# Fitting an antibody Fv to a TfoX N-terminal domain

The surface this antibody covers is made of two helices and the loops beside them, on a bacterial TfoX N-terminal domain-containing protein. One loop presents a histidine, a leucine and an alanine in a row, while a neighboring helix carries several acidic side chains.

Target sequence: MAYSENIAQRIRSSLEHLANVEEKKMFGSLAFMVNGKMCLTAGPKRMMCRIDPKLHEQEVRKIGCSTVVMRGRNYKGYIHVQEENLKQENDFEHWIELALDFNEQLTSKGK

Starting Fv: VH: QVQLVQSGAEVKKPGASVKVSCKAFGYTFTNHYIHWVRQAPGQGLEWVGWINPNNGKTNYAQKFQGRVTMTRDTSISTAYMELSRLRSDDTAVYYCARLSRSKRGFDIWGQGTMVTVSS VL: DIQMTQSPSSVSASVGDRVTIACRASESIGRYLNWYQQRPGKAPQLLIYAASKLQSGVPSRFSGSGSGTDFTLTINSLQPEDFATYYCQQNRDKRSTFGGGTKLEIK

Computed backbone of the complex, before any changes:
């Protein structure tokens, strides 16, 4: 198991108010699917947040943040946040709120 | 428009049961917890419990444990709250409310259902 | 369960006044504190969420502050439509709880 159980439990607790959450194990991480869409993942020493791409450039400038890069491609709206920079509850809550706001956009037109 | 519409007023005798319905419109019913909150005449808001309409799980305030049952029918986007062994101090307006995913607040409320328990 | 203590139970004030309402939690709830406004005969309406964030359509004269256990709702320049009952609510816990309410009356 490569992902942080501490990060996973913090995410899990922050999503308890949501009706439709599914956890999916991935290579090296635990993905939290909210209403069928990826919302957050717990990694080994970081959290990945899926946020509104329009907010990416302003949010990625925060300390401990970086753009997700896969196969050389930058993924706007996908941000890694280092665990060390989530120690303050306000910082953690900020990222949870951004992720849930975007997830709501993705799923509120769902039917 | 997003809204919750509740069943009409009820008059019951002590010892009876009442079942209040709450129909959801304009959003995906299974994506939000439904909470029930009551308010006795001239009194404050009292949380009764919640149901997760996706899986049917519930959690009730201790005061109501053993007397309240919350259910839902996902095919008609409707939640129900049944309160049994009614007594006069159960007289109240009963609200259903939707829990916002991003705000953790009750952002949509039903219009309320007056339940009167009198002999 | 987390107890929410709200004070005062009632306030008498005039249009244009500044009013503050306090809410205290029996244990830390972080910023998971909401405020509701309820006009007579109506369902409550969400006013403030996450301690300080205004719900859509809520005038800027409303503000919330606090974290942990101590929270405040402030209404600046009171308007006639603001005379209502105000409730705080914690929603950190699986079992939500409300404060006792504060009735804001016209002086």
């Amino acid at each position: 198991m490569a992902y942080s159980e501490n990060i996973a439990q913090r995410i899990r607790s922050s999503l308890e108010h949501l009706a439709n959450v599914e956890e999916k194990k991935m290579f090296g991480s635990l993905a939290f699917m909210v209403n069928g869409k990826m919302c957050l993942t717990a990694g080994p020493k970081r959290m990945m947040c899926r946020i509104d791409p329009k907010l990416h450039e302003q949010e990625v400038r925060k300390i401990g943040c970086s753009t997700v890069v896969m196969r050389g491609r930058n993924y706007k709206g996908y941000i890694h946040v280092q665990e060390e920079n989530l120690k303050q509850e306000n910082d953690f809550e900020h990222w949870i709120e951004l992720a849930l706001d975007f997830n709501e956009q993705l799923t509120s037109k769902g039917k | 428009q997003v809204q919750l519409v509740q069943s009409g007023a009820e008059v019951k005798k002590p010892g009876a049961s009442v079942k209040v319905s709450c129909k959801a419109f304009g959003y995906t019913f299974t994506n939000h917890y439904i909470h029930w909150v009551r308010q006795a005449p001239g009194q404050g808001l009292e949380w009764v419990g919640w149901i997760n309409p996706n899986n049917g799980k519930t959690n009730y305030a201790q005061k109501f444990q053993g007397r309240v049952t919350m259910t839902r029918d996902t095919s008609i986007s409707t939640a129900y709250m049944e309160l049994s062994r009614l007594r006069s101090d159960d007289t109240a307006v009963y609200y259903c409310a939707r829990l916002s995913r991003s705000k953790r607040g009750f952002d949509i409320w039903g219009q309320g259902t007056m339940v009167t328990v009198s002999s | 369960d987390i107890q929410m203590t709200q004070s005062p139970s009632s306030v008498s004030a005039s249009v244009g006044d500044r009013v503050t309402i306090a809410c205290r939690a029996s244990e830390s709830i972080g910023r998971y504190l909401n405020w509701y406004q309820q006009r007579p005969g109506k369902a409550p309406q969400l006013l403030i969420y996450a301690a300080s964030k205004l719900q859509s359509g809520v005038p800027s004269r409303f503000s919330g502050s606090g974290s942990g256990t101590d929270f405040t709702l402030t209404i600046n320049s009171l308007q006639p439509e603001d005379f209502a009952t105000y409730y705080c609510q914690q929603n950190r816990d699986k079992r939500s709880t409300f404060g006792g309410g504060t009735k804001l009356e016209i002086k």

Binder residues are marked VH or VL, and numbering runs sequentially along each chain. All structures and outcomes here are computed, and none has been tested in the laboratory. Each round modifies the baseline, the best design so far.

## Round 1: VH T28W

Problem: What does a bulky tryptophan do at this CDR-H1 position?

Solution: It is predicted to be neutral, and the baseline stands. Threonine only grazes target K111, whereas tryptophan rests against it and hydrogen-bonds to the backbone of target K109. The added contacts bring no evident gain.

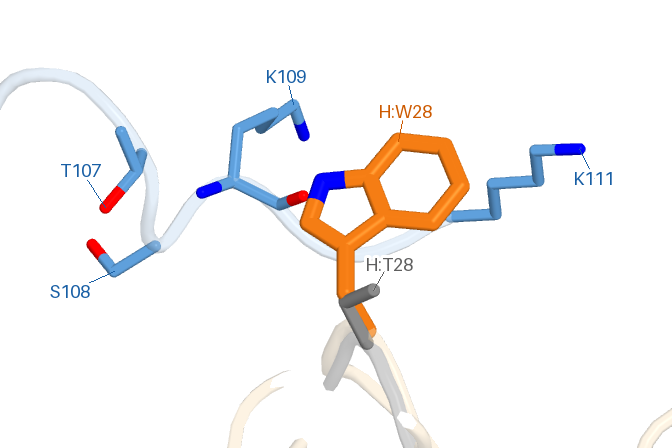
VH T28W near target T107, S108, K109 and K111, with the old side chain gray, the new one orange and target residues blue. These views use one predicted model apiece and draw its polar contacts as dashes; the text follows the consensus of the predictions, so the two can differ.

## Round 2: VH N54I

Problem: How does hydrophobic isoleucine fare in place of this CDR-H2 asparagine?

Solution: The replacement is predicted to be severely damaging and is dropped. Asparagine lies against target A19 and N20, but the variant cannot be placed reliably. A side chain that branches close to the backbone may suit this turn poorly.

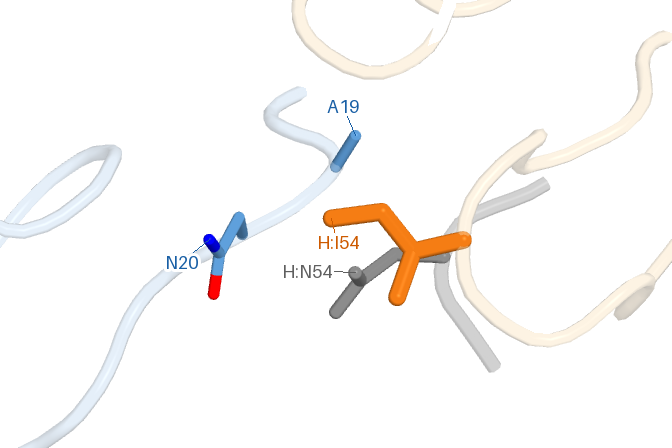
VH N54I beside target A19 and N20.

## Round 3: VH N31R and VL Y49W

Problem: What follows from enlarging a CDR-H1 residue and a VL framework residue together?

Solution: The pair is expected to hurt badly, and neither is kept. Originally VH N31 leans on target N35 and VL Y49 brushes target E97. The variant has no dependable binding arrangement, and either replacement could be responsible.

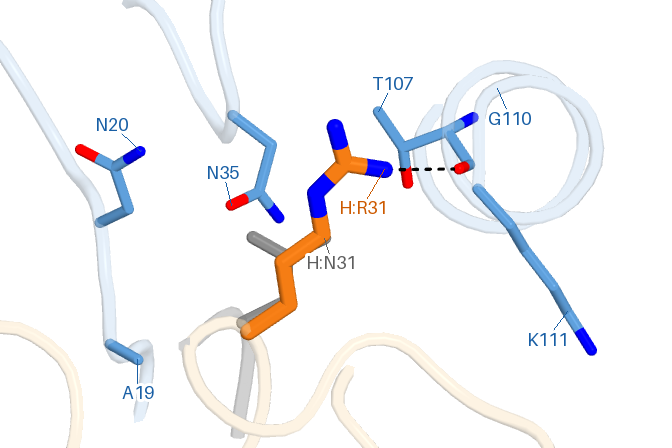
VH N31R with target A19, N20, N35 and T107.

## Round 4: VH N54Q

Problem: Glutamine keeps the CDR-H2 amide and adds a methylene. What is the effect?

Solution: The variant is predicted to bind far worse, so asparagine stays. Its fit against target A19 and N20 gives way to an uncertain placement of the Fv. An amide alone seems insufficient, and side-chain shape may matter more.

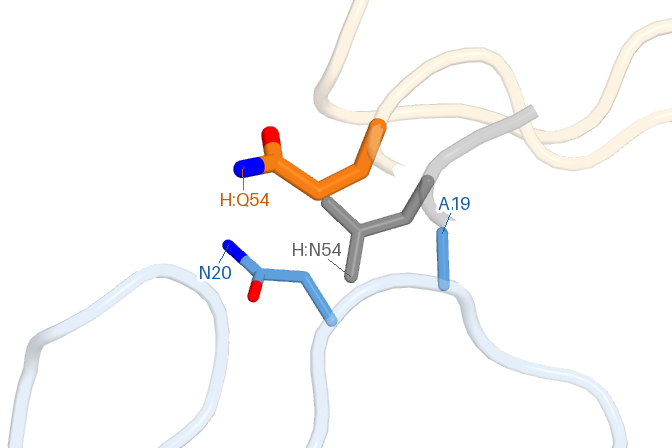
VH N54Q beside target A19 and N20.

## Round 5: VL K53Y

Problem: What happens when tyrosine replaces this CDR-L2 lysine?

Solution: The change is predicted to be strongly deleterious and is discarded. Lysine lies along target E97 and forms a salt bridge with it, while tyrosine yields no trustworthy complex. Losing the positive charge opposite an acidic helix is a plausible cause.

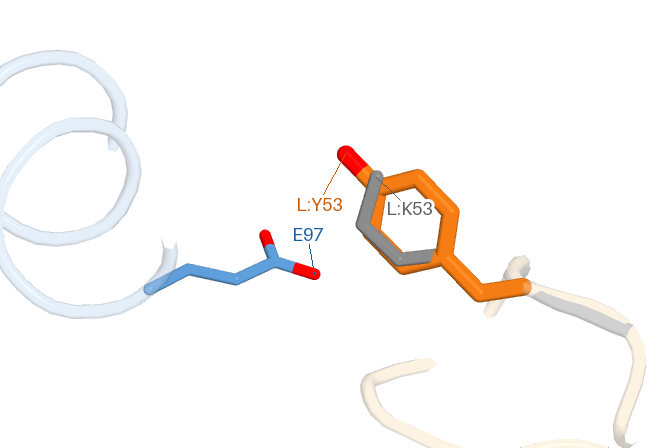
VL K53Y laid onto the baseline's pose, with target E97.

## Round 6: VH R101W

Problem: How does an aromatic ring compare with arginine in CDR-H3?

Solution: Tryptophan is predicted to be tolerated, leaving the baseline unchanged. Both residues hydrogen-bond through their backbone to target H17 and touch target L18, N35 and E104. Tryptophan trades a hydrogen bond to target T107 for packing against T107 and L100, which suggests that the charge is dispensable.

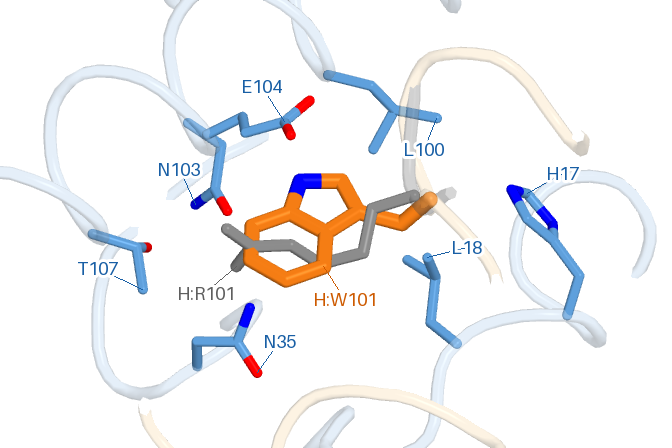
VH R101W among target H17, L18, N35, L100, E104 and T107.

## Round 7: VH S102I and VL Y32D

Problem: What comes of pairing isoleucine in CDR-H3 with aspartate in CDR-L1?

Solution: Together they are predicted to be neutral and are not adopted. VH S102 touches target L100 and hydrogen-bonds to D101 and E104, and VL Y32 skims target E93. Neither new residue holds a consistent contact.

VH R101 gives up target N35 and T107 for a hydrogen bond to N103 and a salt bridge with E104, while VL K53 loses its packing against target E97. The arginine's new bonds may offset the losses.

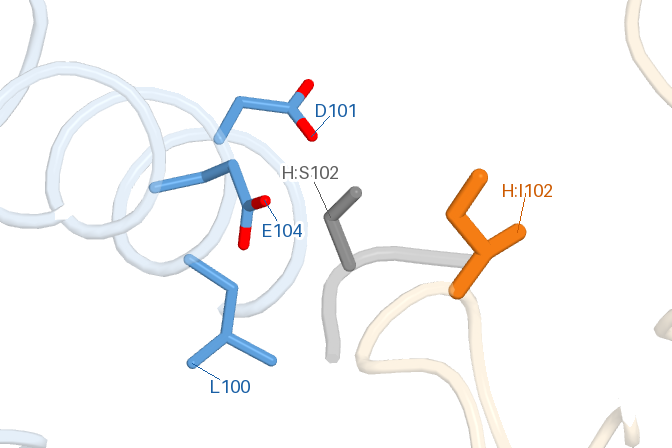
VH S102I near target L100, D101 and E104.

## Round 8: VH R104L

Problem: What does leucine do in place of this CDR-H3 arginine?

Solution: It is expected to hurt greatly, and arginine remains. Arginine hydrogen-bonds to the target's S14 backbone and to H17, against which it also rests. With leucine the docking becomes uncertain, perhaps because this baseline depends on those bonds.

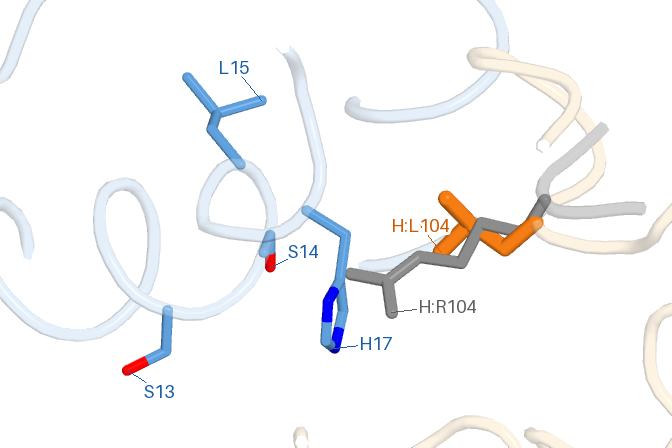
VH R104L with target S13, S14, L15 and H17.

## Round 9: VH N52S

Problem: How does a smaller polar residue perform at this CDR-H2 site?

Solution: Serine is predicted to be highly damaging and is rejected. Asparagine sits against target A19 and hydrogen-bonds to its backbone, whereas the variant finds no convincing position. Serine may be too short to make that bond.

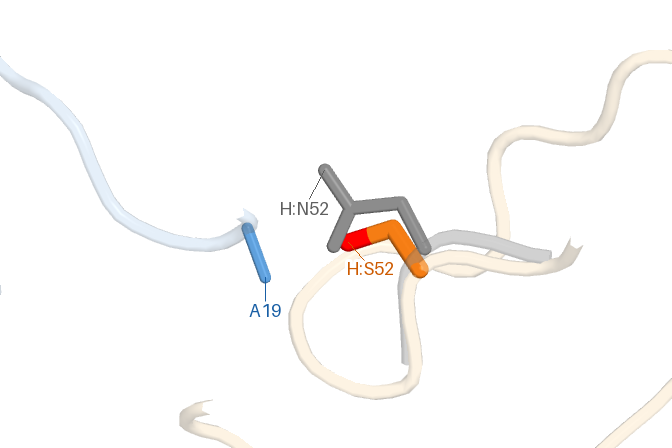
VH N52S laid onto the baseline's pose, with target A19.

## Round 10: VH R101I

Problem: What is the effect of a branched aliphatic residue at this CDR-H3 position?

Solution: The variant is predicted to bind far better and becomes the baseline. Isoleucine retains the backbone hydrogen bond to target H17 and the packing against L18 and E104. Arginine's contacts with target N35 and T107 disappear, as does the packing of VL K53 against target E97.

These losses do not explain the gain. Possibly isoleucine fits beside target L18 more easily than flexible arginine or bulky tryptophan.

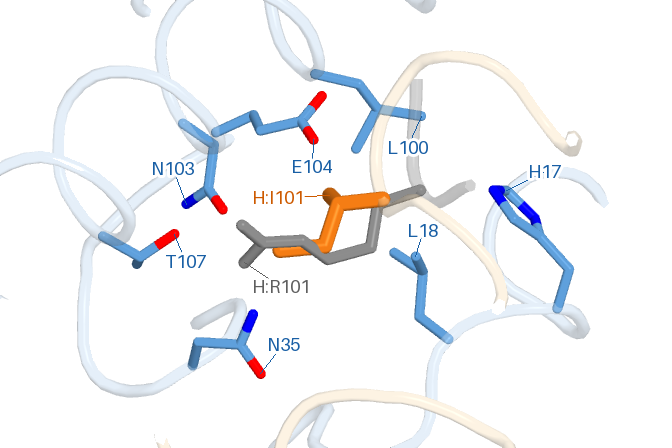
VH R101I among target H17, L18, N35, L100, E104 and T107.

## Round 11: VH Y33I

Problem: What happens when isoleucine takes over from this CDR-H1 tyrosine?

Solution: The replacement is predicted to be beneficial and joins the baseline. Tyrosine hydrogen-bonds to the target's E16 backbone and covers H17, L18 and A19, of which isoleucine keeps L18 and A19.

Elsewhere, the VH N31 backbone gains a hydrogen bond to target N35, VH S100 gains one to target E104, and VL K53 again lies against target E97. The smaller residue may let the surrounding loops settle closer.

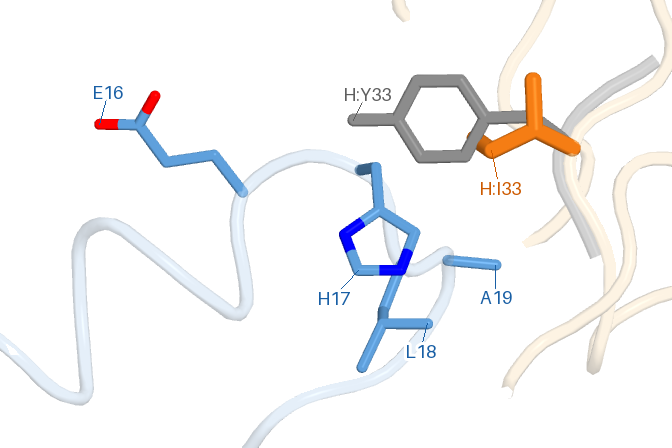
VH Y33I beside target E16, H17, L18 and A19.

## Round 12: VH I33L and VH I101P

Problem: How do leucine in CDR-H1 and proline in CDR-H3 compare with the two isoleucines?

Solution: The combination is predicted to bind worse, so both isoleucines stay. Leucine keeps target A19 but exchanges L18 for H17. Proline preserves the backbone bond to target H17 and the contact with L18, but loses L100 and E104, which isoleucine touches in this baseline.

VH N31 also loses its bond to target N35, although VH R104 gains one to the target's S14 backbone. Reduced packing on the helix may matter, but this round cannot separate the replacements.

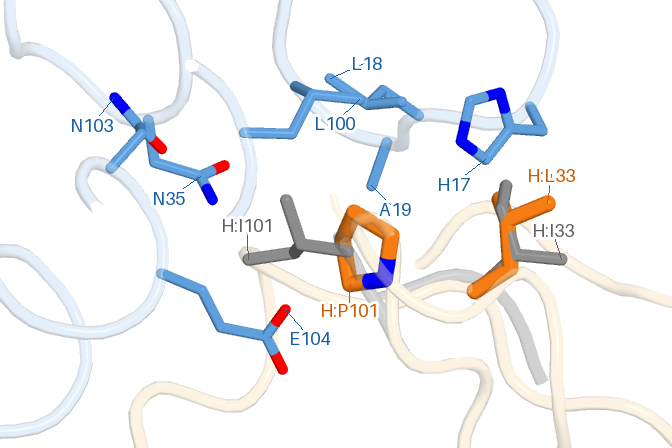
VH I101P and VH I33L with target H17, L18, A19, L100 and E104.

## Round 13: VH H32Y and VH N54Y

Problem: What results from placing a tyrosine in both CDR-H1 and CDR-H2?

Solution: The pair is predicted to be advantageous, and both enter the baseline. Histidine scarcely reaches target A19 and E104, whereas VH Y32 hydrogen-bonds to target E104 and presses against it and T107. VH Y54 covers target A19 and N20, where the baseline's asparagine touches only N20.

VH N31 and VH I101 also gain contact with target T107, and the VH I101 backbone bonds to target E104. The flat rings may extend the fit across helix and loop, though neither can be credited alone.

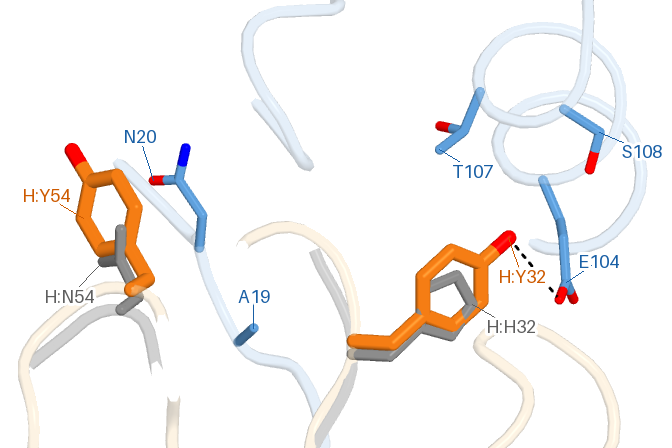
VH H32Y and VH N54Y with target A19, N20, E104 and T107.

## Round 14: VH R104V

Problem: How does the small, nonpolar valine fare at this CDR-H3 site?

Solution: It is predicted to be tolerated, though the baseline keeps arginine. Valine still touches target H17 but lacks the bond to the S14 backbone. The contrast with leucine in round 8 could reflect valine's shape, or an interface now better supported elsewhere.

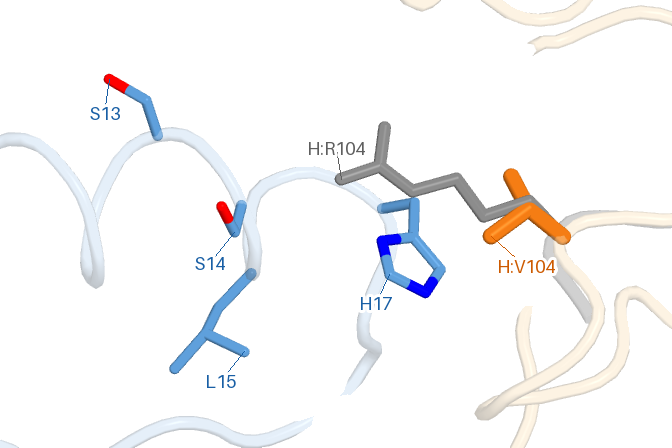
VH R104V with target S13, S14, L15 and H17.

## Round 15: VH N52W

Problem: What does a large indole ring do at this CDR-H2 position?

Solution: Tryptophan is predicted to be strongly deleterious and is set aside. It touches target A19 and N20 but forfeits asparagine's bond to the A19 backbone. VH Y54 loses both of those residues, and VH I33 loses target L18. Taken with the serine result, this suggests a need for asparagine's size and bonding geometry.

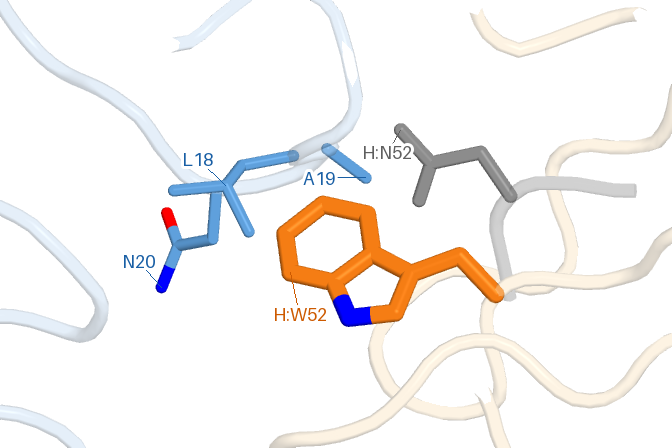
VH N52W beside target L18, A19 and N20.

## Round 16: VH I33L

Problem: What is the effect of this CDR-H1 leucine on its own?

Solution: It is predicted to be neutral, and isoleucine stays. Leucine keeps target L18 and A19 and adds H17. This points toward proline as the liability in round 12, although the baseline has since changed.

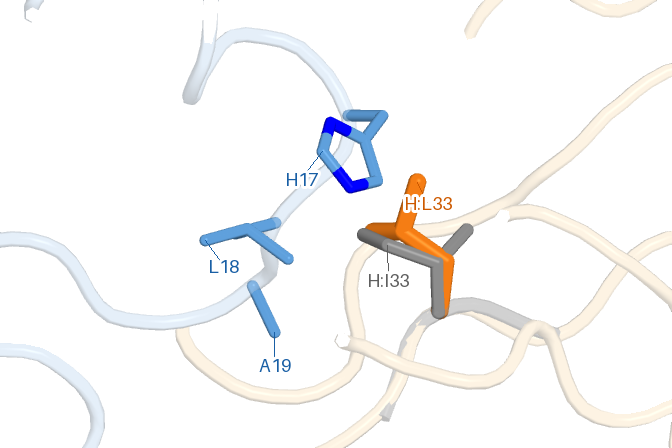
VH I33L beside target H17, L18 and A19.

## Round 17: VH I33L and VL R31Y

Problem: What if the same leucine comes with a tyrosine in CDR-L1?

Solution: The pair is predicted to be tolerated, without displacing the baseline. Leucine again adds target H17, and VL Y31 rests on target E93, which arginine only grazes. VH Y32 loses target T107, so gains and losses may cancel.

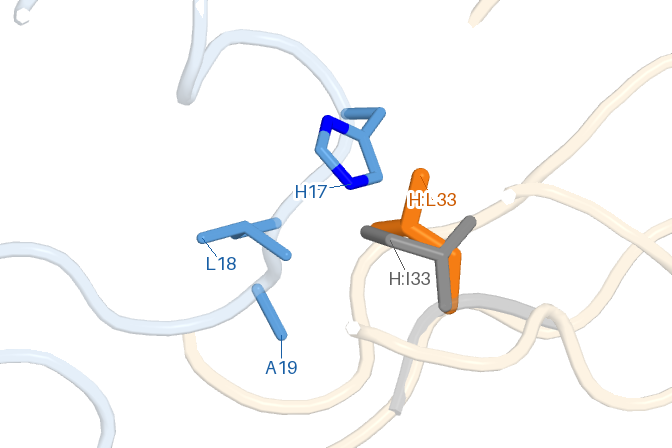
VH I33L with target H17, L18 and A19.

## What this target wants from a binder

The best design carries VH H32Y, Y33I, N54Y and R101I. It is predicted to bind far better than the starting Fv, with a confidently modelled interface.

Final Fv: VH: QVQLVQSGAEVKKPGASVKVSCKAFGYTFTNYIIHWVRQAPGQGLEWVGWINPYNGKTNYAQKFQGRVTMTRDTSISTAYMELSRLRSDDTAVYYCARLSISKRGFDIWGQGTMVTVSS VL: DIQMTQSPSSVSASVGDRVTIACRASESIGRYLNWYQQRPGKAPQLLIYAASKLQSGVPSRFSGSGSGTDFTLTINSLQPEDFATYYCQQNRDKRSTFGGGTKLEIK

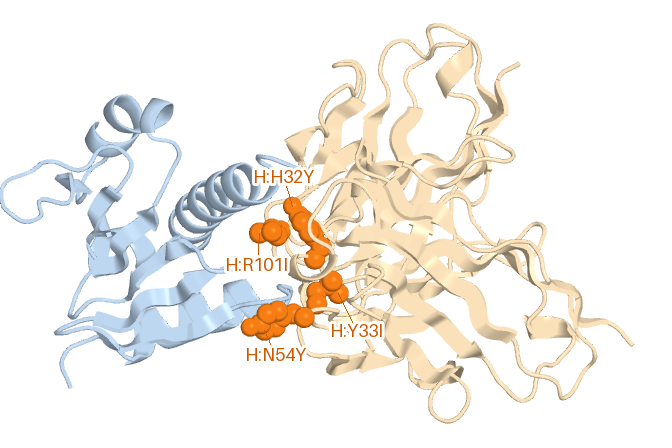
The whole final complex, with the target pale blue, the binder pale orange and side chains that differ from the start as orange spheres.

The predictions favor branched aliphatic side chains around target L18: isoleucine at VH 101, bridging loop and helix, and isoleucine or leucine at VH 33. They also favor tyrosines at VH 32 and 54, tested only together.

Polar contacts surround this core. VH N52 bonds to the target's A19 backbone, VL K53 pairs with target E97, and VH Y32, S100, I101 and S102 hydrogen-bond to target E104. At VH 104, arginine or valine can cover target H17 in the final design.

The predictions argue against serine or tryptophan at VH 52, tyrosine at VL 53 and probably proline at VH 101. In the starting design they also disfavor isoleucine or glutamine at VH 54, leucine at VH 104, and VH N31R combined with VL Y49W. Extra aromatic contact with target K111 or E93 brings no predicted advantage.